The target is an NlpC/P60 domain-containing protein from a Flavobacteriaceae bacterium; proteins of this family are typically enzymes that cut bacterial cell-wall peptides.
Target sequence: MKKLLFLFVCTLILSSCGAKKIAQASKEPSREEKLTRIFKKYEKSPYVYGGTTIRGFDCSGFVQRVYLDAFKLSIPRTTKVLIKTGKKVKKNQFQPGDLLFFKPSKKYFHVGIYSGNQYFIHSSSSYGVSKTQLENPYWKKHFLYARRILTSK

The site combines a loop at Lys44 to Tyr49, a loop around Pro104 to Tyr108, a strand and turn from Ser124 to Lys131, and a helical patch at Tyr138 and Trp139. It is rich in tyrosine and serine, with several lysines nearby. The binder is a 77-residue minibinder that meets it mainly through its third helix (near residues 29 to 44) and fourth helix (near 55 to 71).
Starting binder sequence: QTFLAYLARFSPRVARMMYRVYKKAKSSRQRRAFERNLETLVAKKDSLSDEEILRFFEHFEAEIPADDAYEEALREQ

In silico complex, binder last:
Amino acid sequence: MKKLLFLFVCTLILSSCGAKKIAQASKEPSREEKLTRIFKKYEKSPYVYGGTTIRGFDCSGFVQRVYLDAFKLSIPRTTKVLIKTGKKVKKNQFQPGDLLFFKPSKKYFHVGIYSGNQYFIHSSSSYGVSKTQLENPYWKKHFLYARRILTSK
Amino acid sequence: QTFLAYLARFSPRVARMMYRVYKKAKSSRQRRAFERNLETLVAKKDSLSDEEILRFFEHFEAEIPADDAYEEALREQ
Repeated sequence: MKKLLFLFVCTLILSSCGAKKIAQASKEPSREEKLTRIFKKYEKSPYVYGGTTIRGFDCSGFVQRVYLDAFKLSIPRTTKVLIKTGKKVKKNQFQPGDLLFFKPSKKYFHVGIYSGNQYFIHSSSSYGVSKTQLENPYWKKHFLYARRILTSK
Repeated sequence: QTFLAYLARFSPRVARMMYRVYKKAKSSRQRRAFERNLETLVAKKDSLSDEEILRFFEHFEAEIPADDAYEEALREQ
């Protein structure tokens, strides 16, 4: 955490020295580009209870793996803890990386990651790692709220 | 690997839930996903409570309508 923040701060300091740093803002991949690359790495992985690897993921195991691979950030393993992590995000303010929480049943919370362009990525029970529209009627009906970890201070 | 043999490894309460969910998972994709996760649960059975196993099957059951709606949307294109 502190090392990632330190690198980010050093980049900001250098950008004050000249306009060329602004032109190099695309030097690092965007969060959307990182999420796309990591999604493609895992998109064939099935859903597996308790899974945390390419051999199979459950919903929070996939989210945890994506955060580690894309953002170098360790986040809690379970949806119960994740649902209280970070800051709430309004529906019209989603950014790539935001966690989206759903409650399809009384005892089950589901989690995915907003990947931009009105899509989210997740591990679903039948499809495994997949990319789903926010406007999908089932997931829209069961949406609870979103959380933002990457901008937490 | 038969579904009946797997049922015998679980308590009657869990087995009834598993049977109910199995009957709802009618597509070949849903059946393969069900069976894959059943094999995983059998392998981990000694480390899982009945409540943990029941929560998984409730989760699986809850997502069946999402899968059916997705397949229907693909056909309507």

Structures and outcomes alike are computed, not measured: a model scores predicted interfaces. Each step is compared with the reference, the best design so far.

Problem: Does Glu52→Ser + Phe56→Ile + Glu63→Lys disrupt the binder's association with the target?

Solution: Yes, association is predicted to be badly disrupted, and the reference stays. In the reference, Phe56 packs against target Tyr47 and Tyr49, Glu52 just reaches Tyr49, and Glu63 hydrogen-bonds to Tyr108, His110 and Ser125. The model finds no reliable placement for the variant, so its new contacts can't be read. Reversing the charge at 63 probably costs some of those bonds, but the three edits can't be separated.

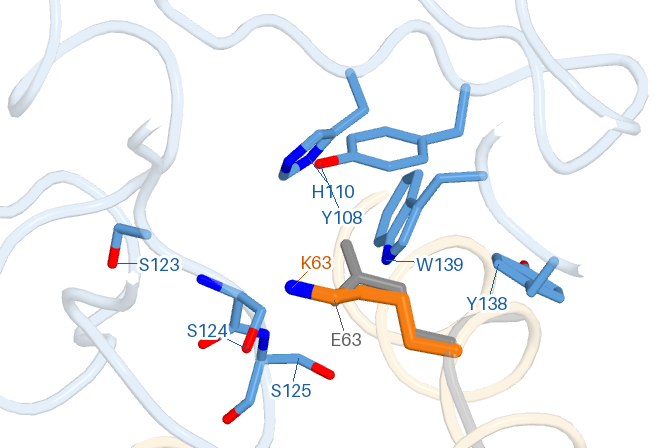
Glu63→Lys, laid onto the earlier design's pose, with Tyr108, His110, Ser125 and Trp139 among the target residues in blue, the old side chain gray and the new one orange. Each close-up shows one of several predicted models, with close polar atoms joined by dashes; a bond that most other predictions lack is treated as absent in the text.

Problem: Thinking about Glu63→Lys + Ala66→Ser + Tyr70→Gln for the binder. Worth it?

Solution: Probably not; a large fall in binding is predicted, and the reference is kept. Before the edits, Glu63 bonds to Tyr108, His110 and Ser125, Ala66 packs on target Tyr138 and Trp139, and Tyr70 packs on Tyr127. Afterwards the modelled complex has no dependable arrangement. Gln70 lacks an aromatic ring to set against Tyr127, which may add to the charge reversal at 63; the shares are unknown.

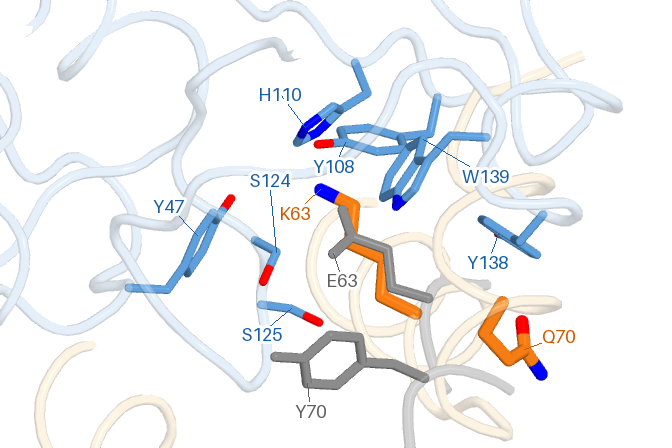
Glu63→Lys and Tyr70→Gln, laid onto the earlier design's pose, with target residues including Tyr108, His110, Ser125 and Trp139.

Problem: How would you describe the impact of Phe60→His + Pro65→Gly + Asp67→Gln on binding?

Solution: Negative, most likely: binding is predicted to drop, and the reference stands. His60 still packs on target Ser125 and adds a hydrogen bond to it. Gly65, with no side chain to offer, loses Pro65's contact with Tyr138. Gln67 swaps Asp67's bond to Ser126 for one to Tyr127. Elsewhere, binder Asn37 loses its bonds to the backbone of Tyr47 and Tyr49. Those losses plausibly outweigh the gain at 60, though no single edit can be blamed.

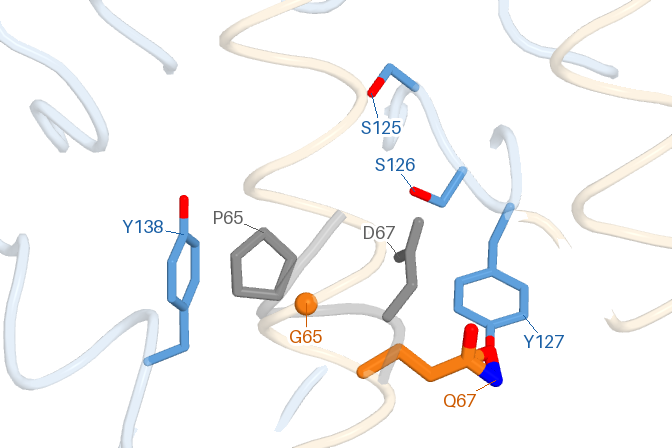
Pro65→Gly and Asp67→Gln beside target Ser125, Ser126, Tyr127 and Tyr138.

Problem: Could you be kind and say whether after Phe56→Leu + Asp67→Glu + Glu71→Asn the binder attaches to the target better than before?

Solution: No, it is predicted to attach far less well, so the reference holds. Phe56 sits against target Tyr47 and Tyr49, Asp67 bonds to Ser126, and Glu71 bonds to Tyr127. With all three changed, the model can't settle the complex. Leu56 is greasy but has no ring, perhaps a poorer partner for two tyrosines. Glu67 keeps the acid's charge on a longer side chain, and its own effect is hidden.

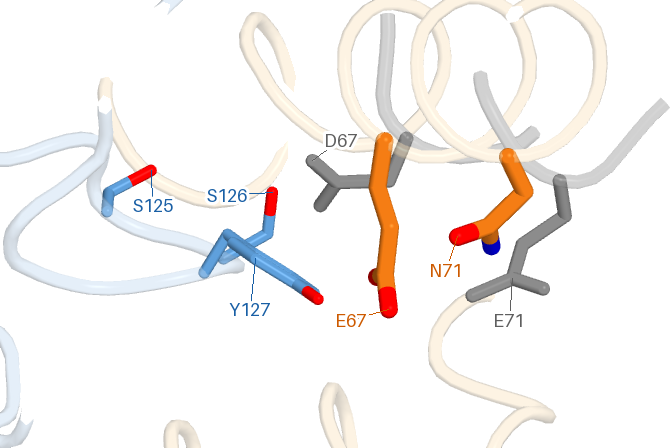
Asp67→Glu and Glu71→Asn near target Ser125, Ser126 and Tyr127.

Problem: I only have budget for variants that improve binding. Does Ala33→Leu + Phe56→Tyr + Glu58→Asn qualify?

Solution: It doesn't; predicted binding goes down sharply, and the reference is unchanged. Ala33 packs on target Ser126, Phe56 on Tyr47 and Tyr49, while Glu58 has only a glancing contact with Lys107. No trustworthy pose emerges for the variant. Leu33 may be too bulky for its spot, but Tyr56 brings a new polar group at the same time, so the cause stays open.

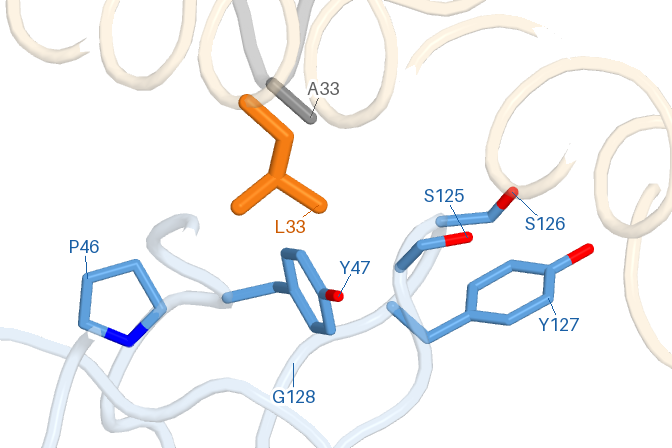
Ala33→Leu with target residues including Pro46, Tyr47, Ser126 and Tyr127.

Problem: What verdict would you give Arg36→Leu + Ala62→Asp + Asp67→Gln for binding the target?

Solution: Neutral; predicted binding is about flat, and the reference stays in place. Leu36 keeps Arg36's packing on target Pro46 and Val48, as a nonpolar side chain plausibly can. Asp62 loses the contact with Pro104 and the backbone bond to Tyr138, and Gln67 loses Ser126 and Tyr127. The binder shifts, and Arg29 now bonds to the backbone of Tyr127 and Val129, Arg32 to that of Lys44. These gains may offset the losses.

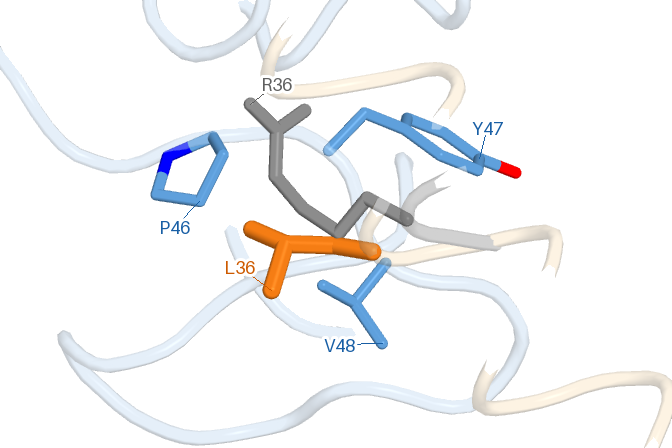
Arg36→Leu beside target Pro46, Tyr47 and Val48.

Problem: Does Phe60→Tyr + Glu63→Pro + Glu71→Arg disrupt the binder's association with the target?

Solution: Yes, association is predicted to be severely disrupted; the reference carries on. Phe60 packs on target Ser125, Glu63 bonds to Tyr108, His110 and Ser125, and Glu71 bonds to Tyr127. The variant gives no pose worth reading. Proline suits the middle of a helix poorly and also removes the acid at 63, a likely problem, though the other two edits could contribute.

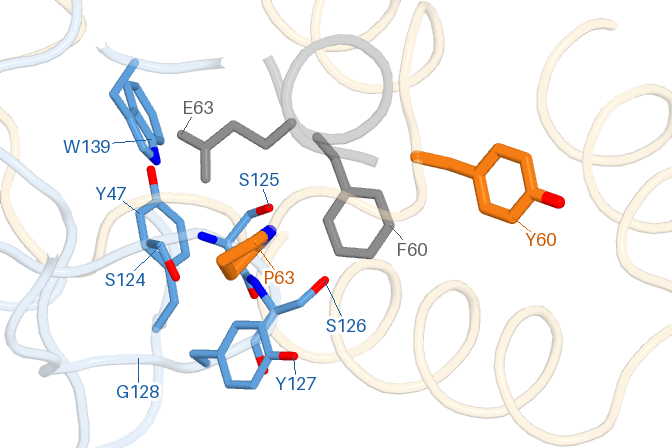
Phe60→Tyr and Glu63→Pro, laid onto the earlier design's pose, with target residues including Ser125, Ser126, Tyr127 and Trp139.

Problem: Thinking about Glu58→Thr + Glu63→Gln for the binder. Worth it?

Solution: Probably not; binding is predicted to fall, and the reference remains. Gln63 still bonds to target His110 and Ser125 and gains Ser124, but drops Tyr108. Position 58 makes only marginal contact either way, moving from Lys107 to Ser105 and Tyr108. Arg36 also stops packing on Val48. Both edits remove a negative charge near basic or polar target groups, which may explain the fall.

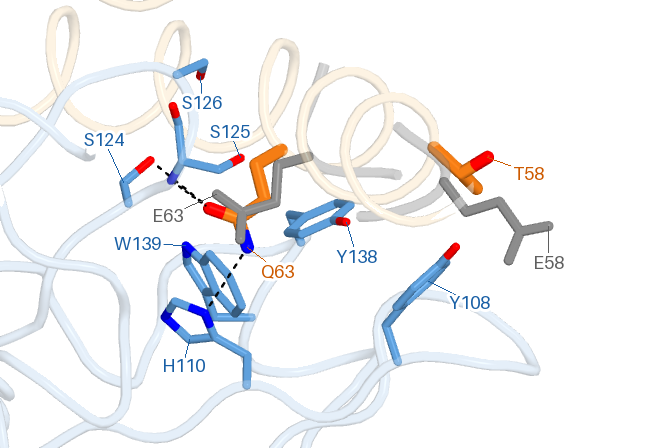
Glu58→Thr and Glu63→Gln with target residues including Tyr108, His110, Ser124 and Ser125.

Problem: How would you describe the impact of Lys23→Gln + Arg29→Thr on binding?

Solution: Positive, most likely: binding is predicted to improve, and both edits enter the reference. Position 23 has no lasting contact with the target before or after. Arg29 packs on target Ser126 and Tyr127, whereas the shorter Thr29 keeps only Tyr127. The contacts therefore don't explain the gain, and the pair leaves it unclear which edit matters.

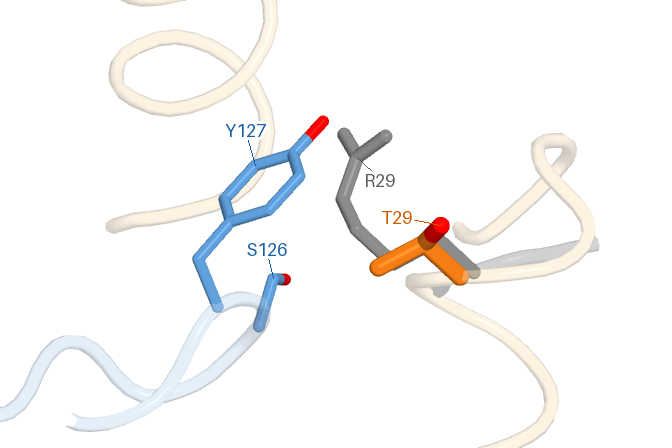
Arg29→Thr beside target Ser126 and Tyr127.

Problem: Could you be kind and say whether after Phe56→Val + His59→Thr the binder attaches to the target better than before?

Solution: No, it is predicted to attach much less well, and the reference is retained. Phe56 packs on target Tyr47 and Tyr49; Val56 holds only Tyr49. His59 packs on Tyr47 and Tyr108; Thr59 holds only Tyr108. Asn37 also loses its bonds to the backbone of Tyr47 and Tyr49, and Glu63 its bond to His110. Two smaller side chains probably leave Tyr47 poorly covered.

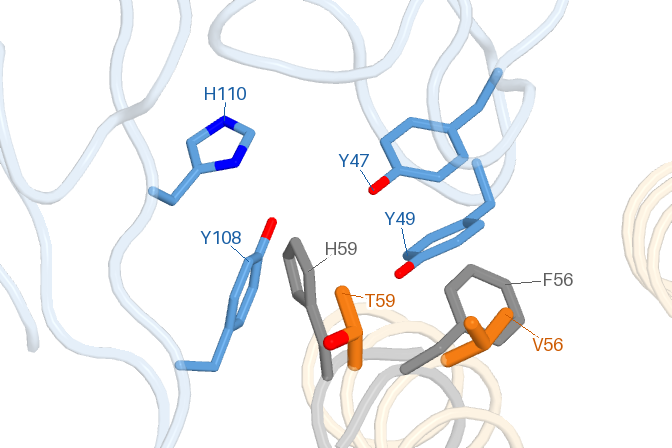
Phe56→Val and His59→Thr with target Tyr47, Tyr49, Tyr108 and His110.

Problem: I only have budget for variants that improve binding. Does Ala33→Val qualify?

Solution: It qualifies; predicted binding goes up by a large margin, and Val33 joins the reference. Ala33 touches only target Ser126, while Val33 packs on Pro46, Tyr47, Ser126 and Tyr127. His59 also gains a bond to Ser105, although Ala62 loses Pro104 and its backbone bond to Tyr138. With one edit made, the gain belongs to it: a modestly larger nonpolar side chain likely covers more of the site.

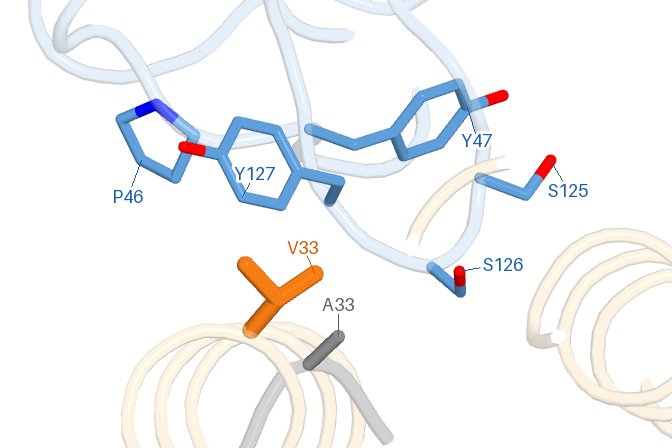
Ala33→Val with target residues including Pro46, Tyr47, Ser126 and Tyr127.

Problem: What verdict would you give Ala62→Ser for binding the target?

Solution: Unfavourable; predicted binding goes down a long way, and the reference keeps Ala62. On paper the contacts look richer: Ser62 still packs on target Tyr138 and adds a hydrogen bond to it, and Tyr70 gains a bond to the backbone of Lys131. Nothing in these contacts accounts for the fall. An added hydrogen bond is no guarantee of a better prediction.

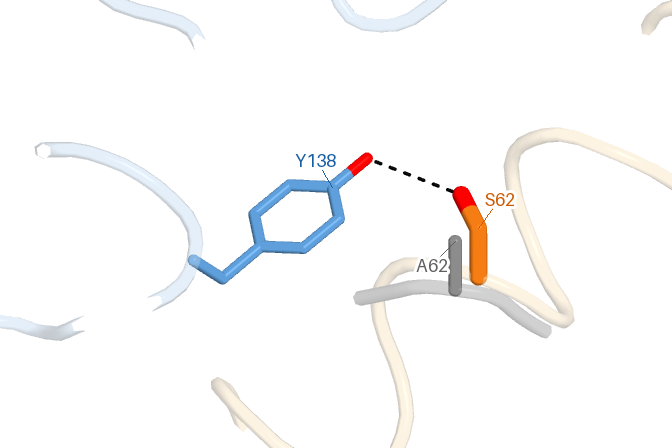
Ala62→Ser beside target Tyr138.

Problem: Does Val33→Ser + Ala66→Thr disrupt the binder's association with the target?

Solution: Yes, a heavy loss of association is predicted, and the reference stays. Val33 packs on target Pro46, Tyr47, Ser126 and Tyr127, while Ala66 lies at the fringe of Asn136 and Trp139. The variant's pose is too uncertain to interpret. Ser33 is smaller and polar, so it probably fills that nonpolar contact badly, but Thr66 may share the blame.

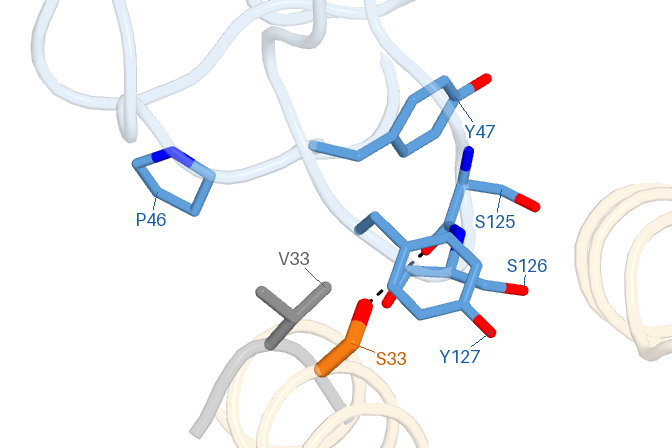
Val33→Ser with target residues including Pro46, Tyr47, Ser126 and Tyr127.

Problem: Thinking about Leu48→Trp + His59→Asn + Tyr70→Asp for the binder. Worth it?

Solution: Probably not; binding is predicted to fall steeply, leaving the reference as it was. Trp48 still packs on target Tyr49, but Leu41 no longer does. Asn59 keeps Tyr108 and loses the bond to Ser105. Asp70 gives up Tyr127, Ser130 and Lys131 for contacts with Thr132 and Asn136. Losing the broad aromatic side chain at 70 may hurt, though three edits are mixed here.

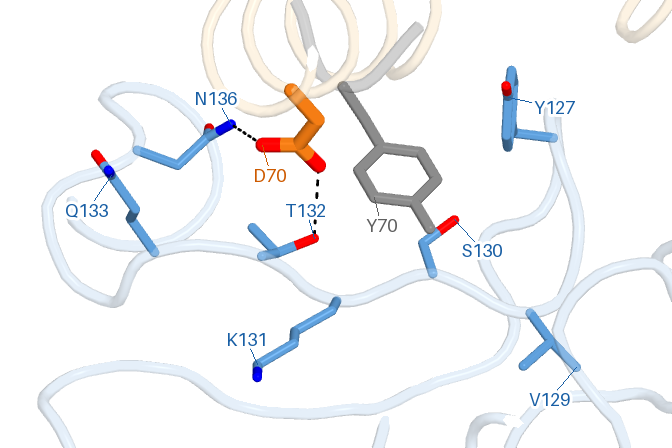
Tyr70→Asp with target residues including Tyr127, Lys131, Thr132 and Asn136.

Problem: How would you describe the impact of Phe60→Trp + Tyr70→Phe on binding?

Solution: Negative, most likely, and strongly so; the reference is kept. Phe60 packs on target Ser125 and Ser126, and Tyr70 on Tyr127, Ser130 and Lys131. The model commits to no arrangement for the variant. Both new side chains are aromatic, so a ring alone isn't enough. Trp60 may be too large, or Tyr70's hydroxyl may matter; this step can't say which.

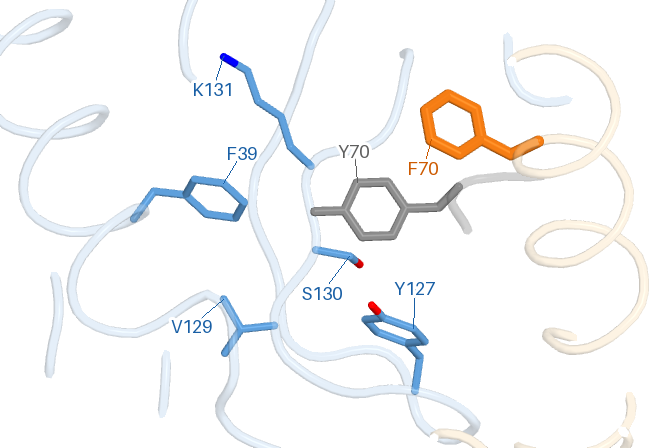
Tyr70→Phe, laid onto the earlier design's pose, with target residues including Tyr127, Ser130 and Lys131.

Problem: Could you be kind and say whether after Phe60→Asn the binder attaches to the target better than before?

Solution: No, it is predicted to attach far less well, so Phe60 remains in the reference. Phe60 packs on target Ser125 and Ser126, and with Asn there the predicted complex loses any clear pose. This edit stands alone, so the fall is its own. Asparagine is smaller and polar, and probably can't replace the ring's packing, even beside serines.

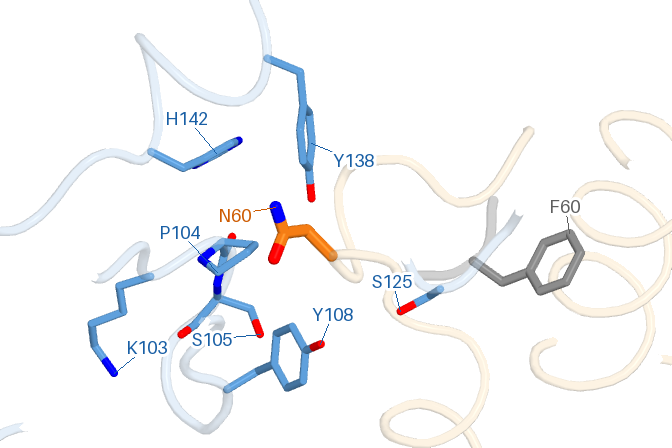
Phe60→Asn, laid onto the earlier design's pose, with target residues including Ser105, Tyr108, Ser125 and Tyr138.

Problem: I only have budget for variants that improve binding. Does Arg55→Lys qualify?

Solution: It doesn't; predicted binding goes down, and the reference keeps Arg55. Arg55 packs on target Lys107 despite their like charges, and Lys55 packs there too. The edit retains the positive charge, so it offers no obvious electrostatic relief. The listed contacts don't show why arginine fares better.

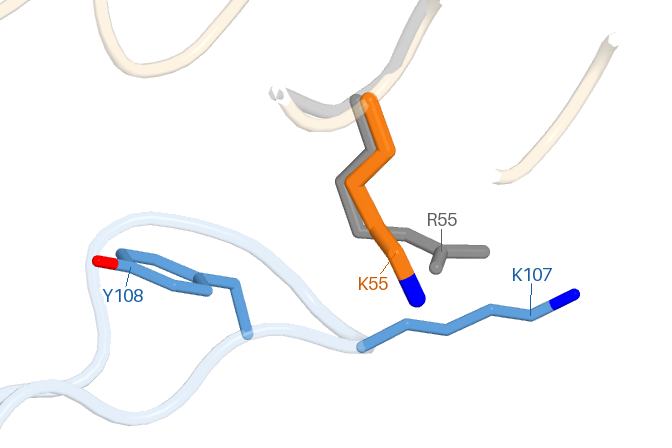
Arg55→Lys beside target Lys107 and Tyr108.

Problem: What verdict would you give Thr29→Arg + Arg36→Leu + Ile64→Met for binding the target?

Solution: Favourable; predicted binding goes up, and all three edits enter the reference. Thr29 packs only on target Tyr127. Arg29 keeps that and bonds to the backbone of Lys44, Ser45 and Tyr127, as its longer, polar side chain plausibly allows. Leu36 trades Val48, and a bond to the backbone of the target's Arg55, for packing on Pro46. Position 64 stays marginal, near Ser126. The gain belongs to the set, not to any one edit.

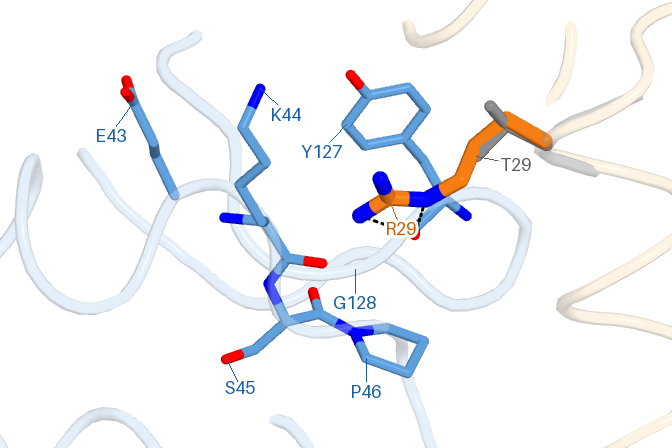
Thr29→Arg with target residues including Lys44, Ser45, Pro46 and Tyr127.

Problem: Does Phe60→Leu disrupt the binder's association with the target?

Solution: Yes, association is predicted to be greatly disrupted, and the reference stands. Leu60 still packs on target Ser125 and Ser126, and its backbone even bonds to Ser125. Around it, Gln30 loses Ser126 and Asn37 loses its packing on Tyr47. Leucine is nonpolar but has no ring, so greasiness alone probably doesn't meet the need at 60.

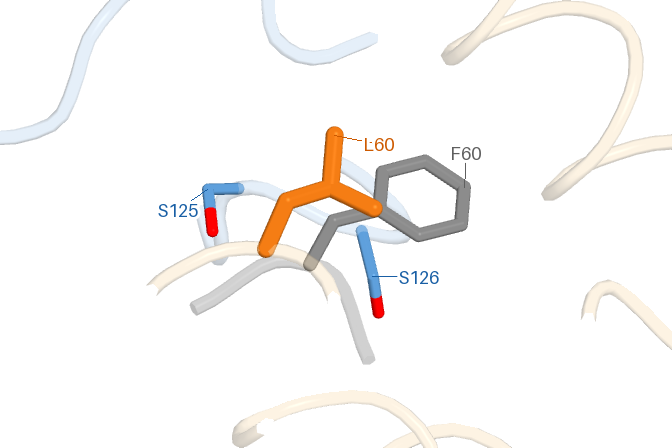
Phe60→Leu beside target Ser125 and Ser126.

The overall best is therefore the reference that took in Thr29→Arg + Arg36→Leu + Ile64→Met. Against the starting binder it carries Lys23→Gln, Ala33→Val, Arg36→Leu and Ile64→Met, with Arg29 back to its original identity. It is predicted to bind far better than the start, with a confidently modelled interface.
Final binder sequence: QTFLAYLARFSPRVARMMYRVYQKAKSSRQRRVFELNLETLVAKKDSLSDEEILRFFEHFEAEMPADDAYEEALREQ

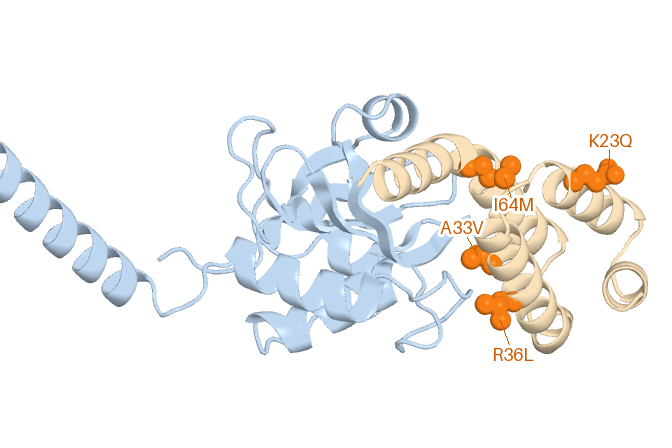
The whole final complex, target pale blue and binder pale orange, with the side chains that differ from the start as orange spheres.

What does this target want from a binder? The predictions favor a mid-sized nonpolar side chain at 33, against Pro46, Ser126 and Tyr127. Valine clearly beats alanine there, while leucine and serine appear only in mixed sets that fall. They favor phenylalanine at 60, over Ser125 and Ser126: asparagine and leucine each fail alone, and histidine, tyrosine and tryptophan sit in sets that fall. Phenylalanine at 56, facing Tyr47 and Tyr49, also looks worth keeping, since every set that replaces it does much worse, though it is never tested alone.

An acid at 63 suits the Ser125 region; lysine, proline and glutamine all come in losing sets, so the case is strong but not isolated. Tyr70, against Tyr127 and Lys131, rests on similar mixed evidence. Asn37 is never changed, but its bonds to the backbone of Tyr47 and Tyr49 persist in the best design and vanish in two of the losing ones.

Keep alanine at 62 rather than serine, and arginine at 55 rather than lysine, even though the contacts explain neither preference. Position 36 tolerates leucine in the sets tried. Position 29 is less settled: threonine and arginine each arrive in a set that gains, with arginine in the best design. Avoid reversing the charge at 63, trimming the aromatic contacts, or trusting an extra hydrogen bond by itself.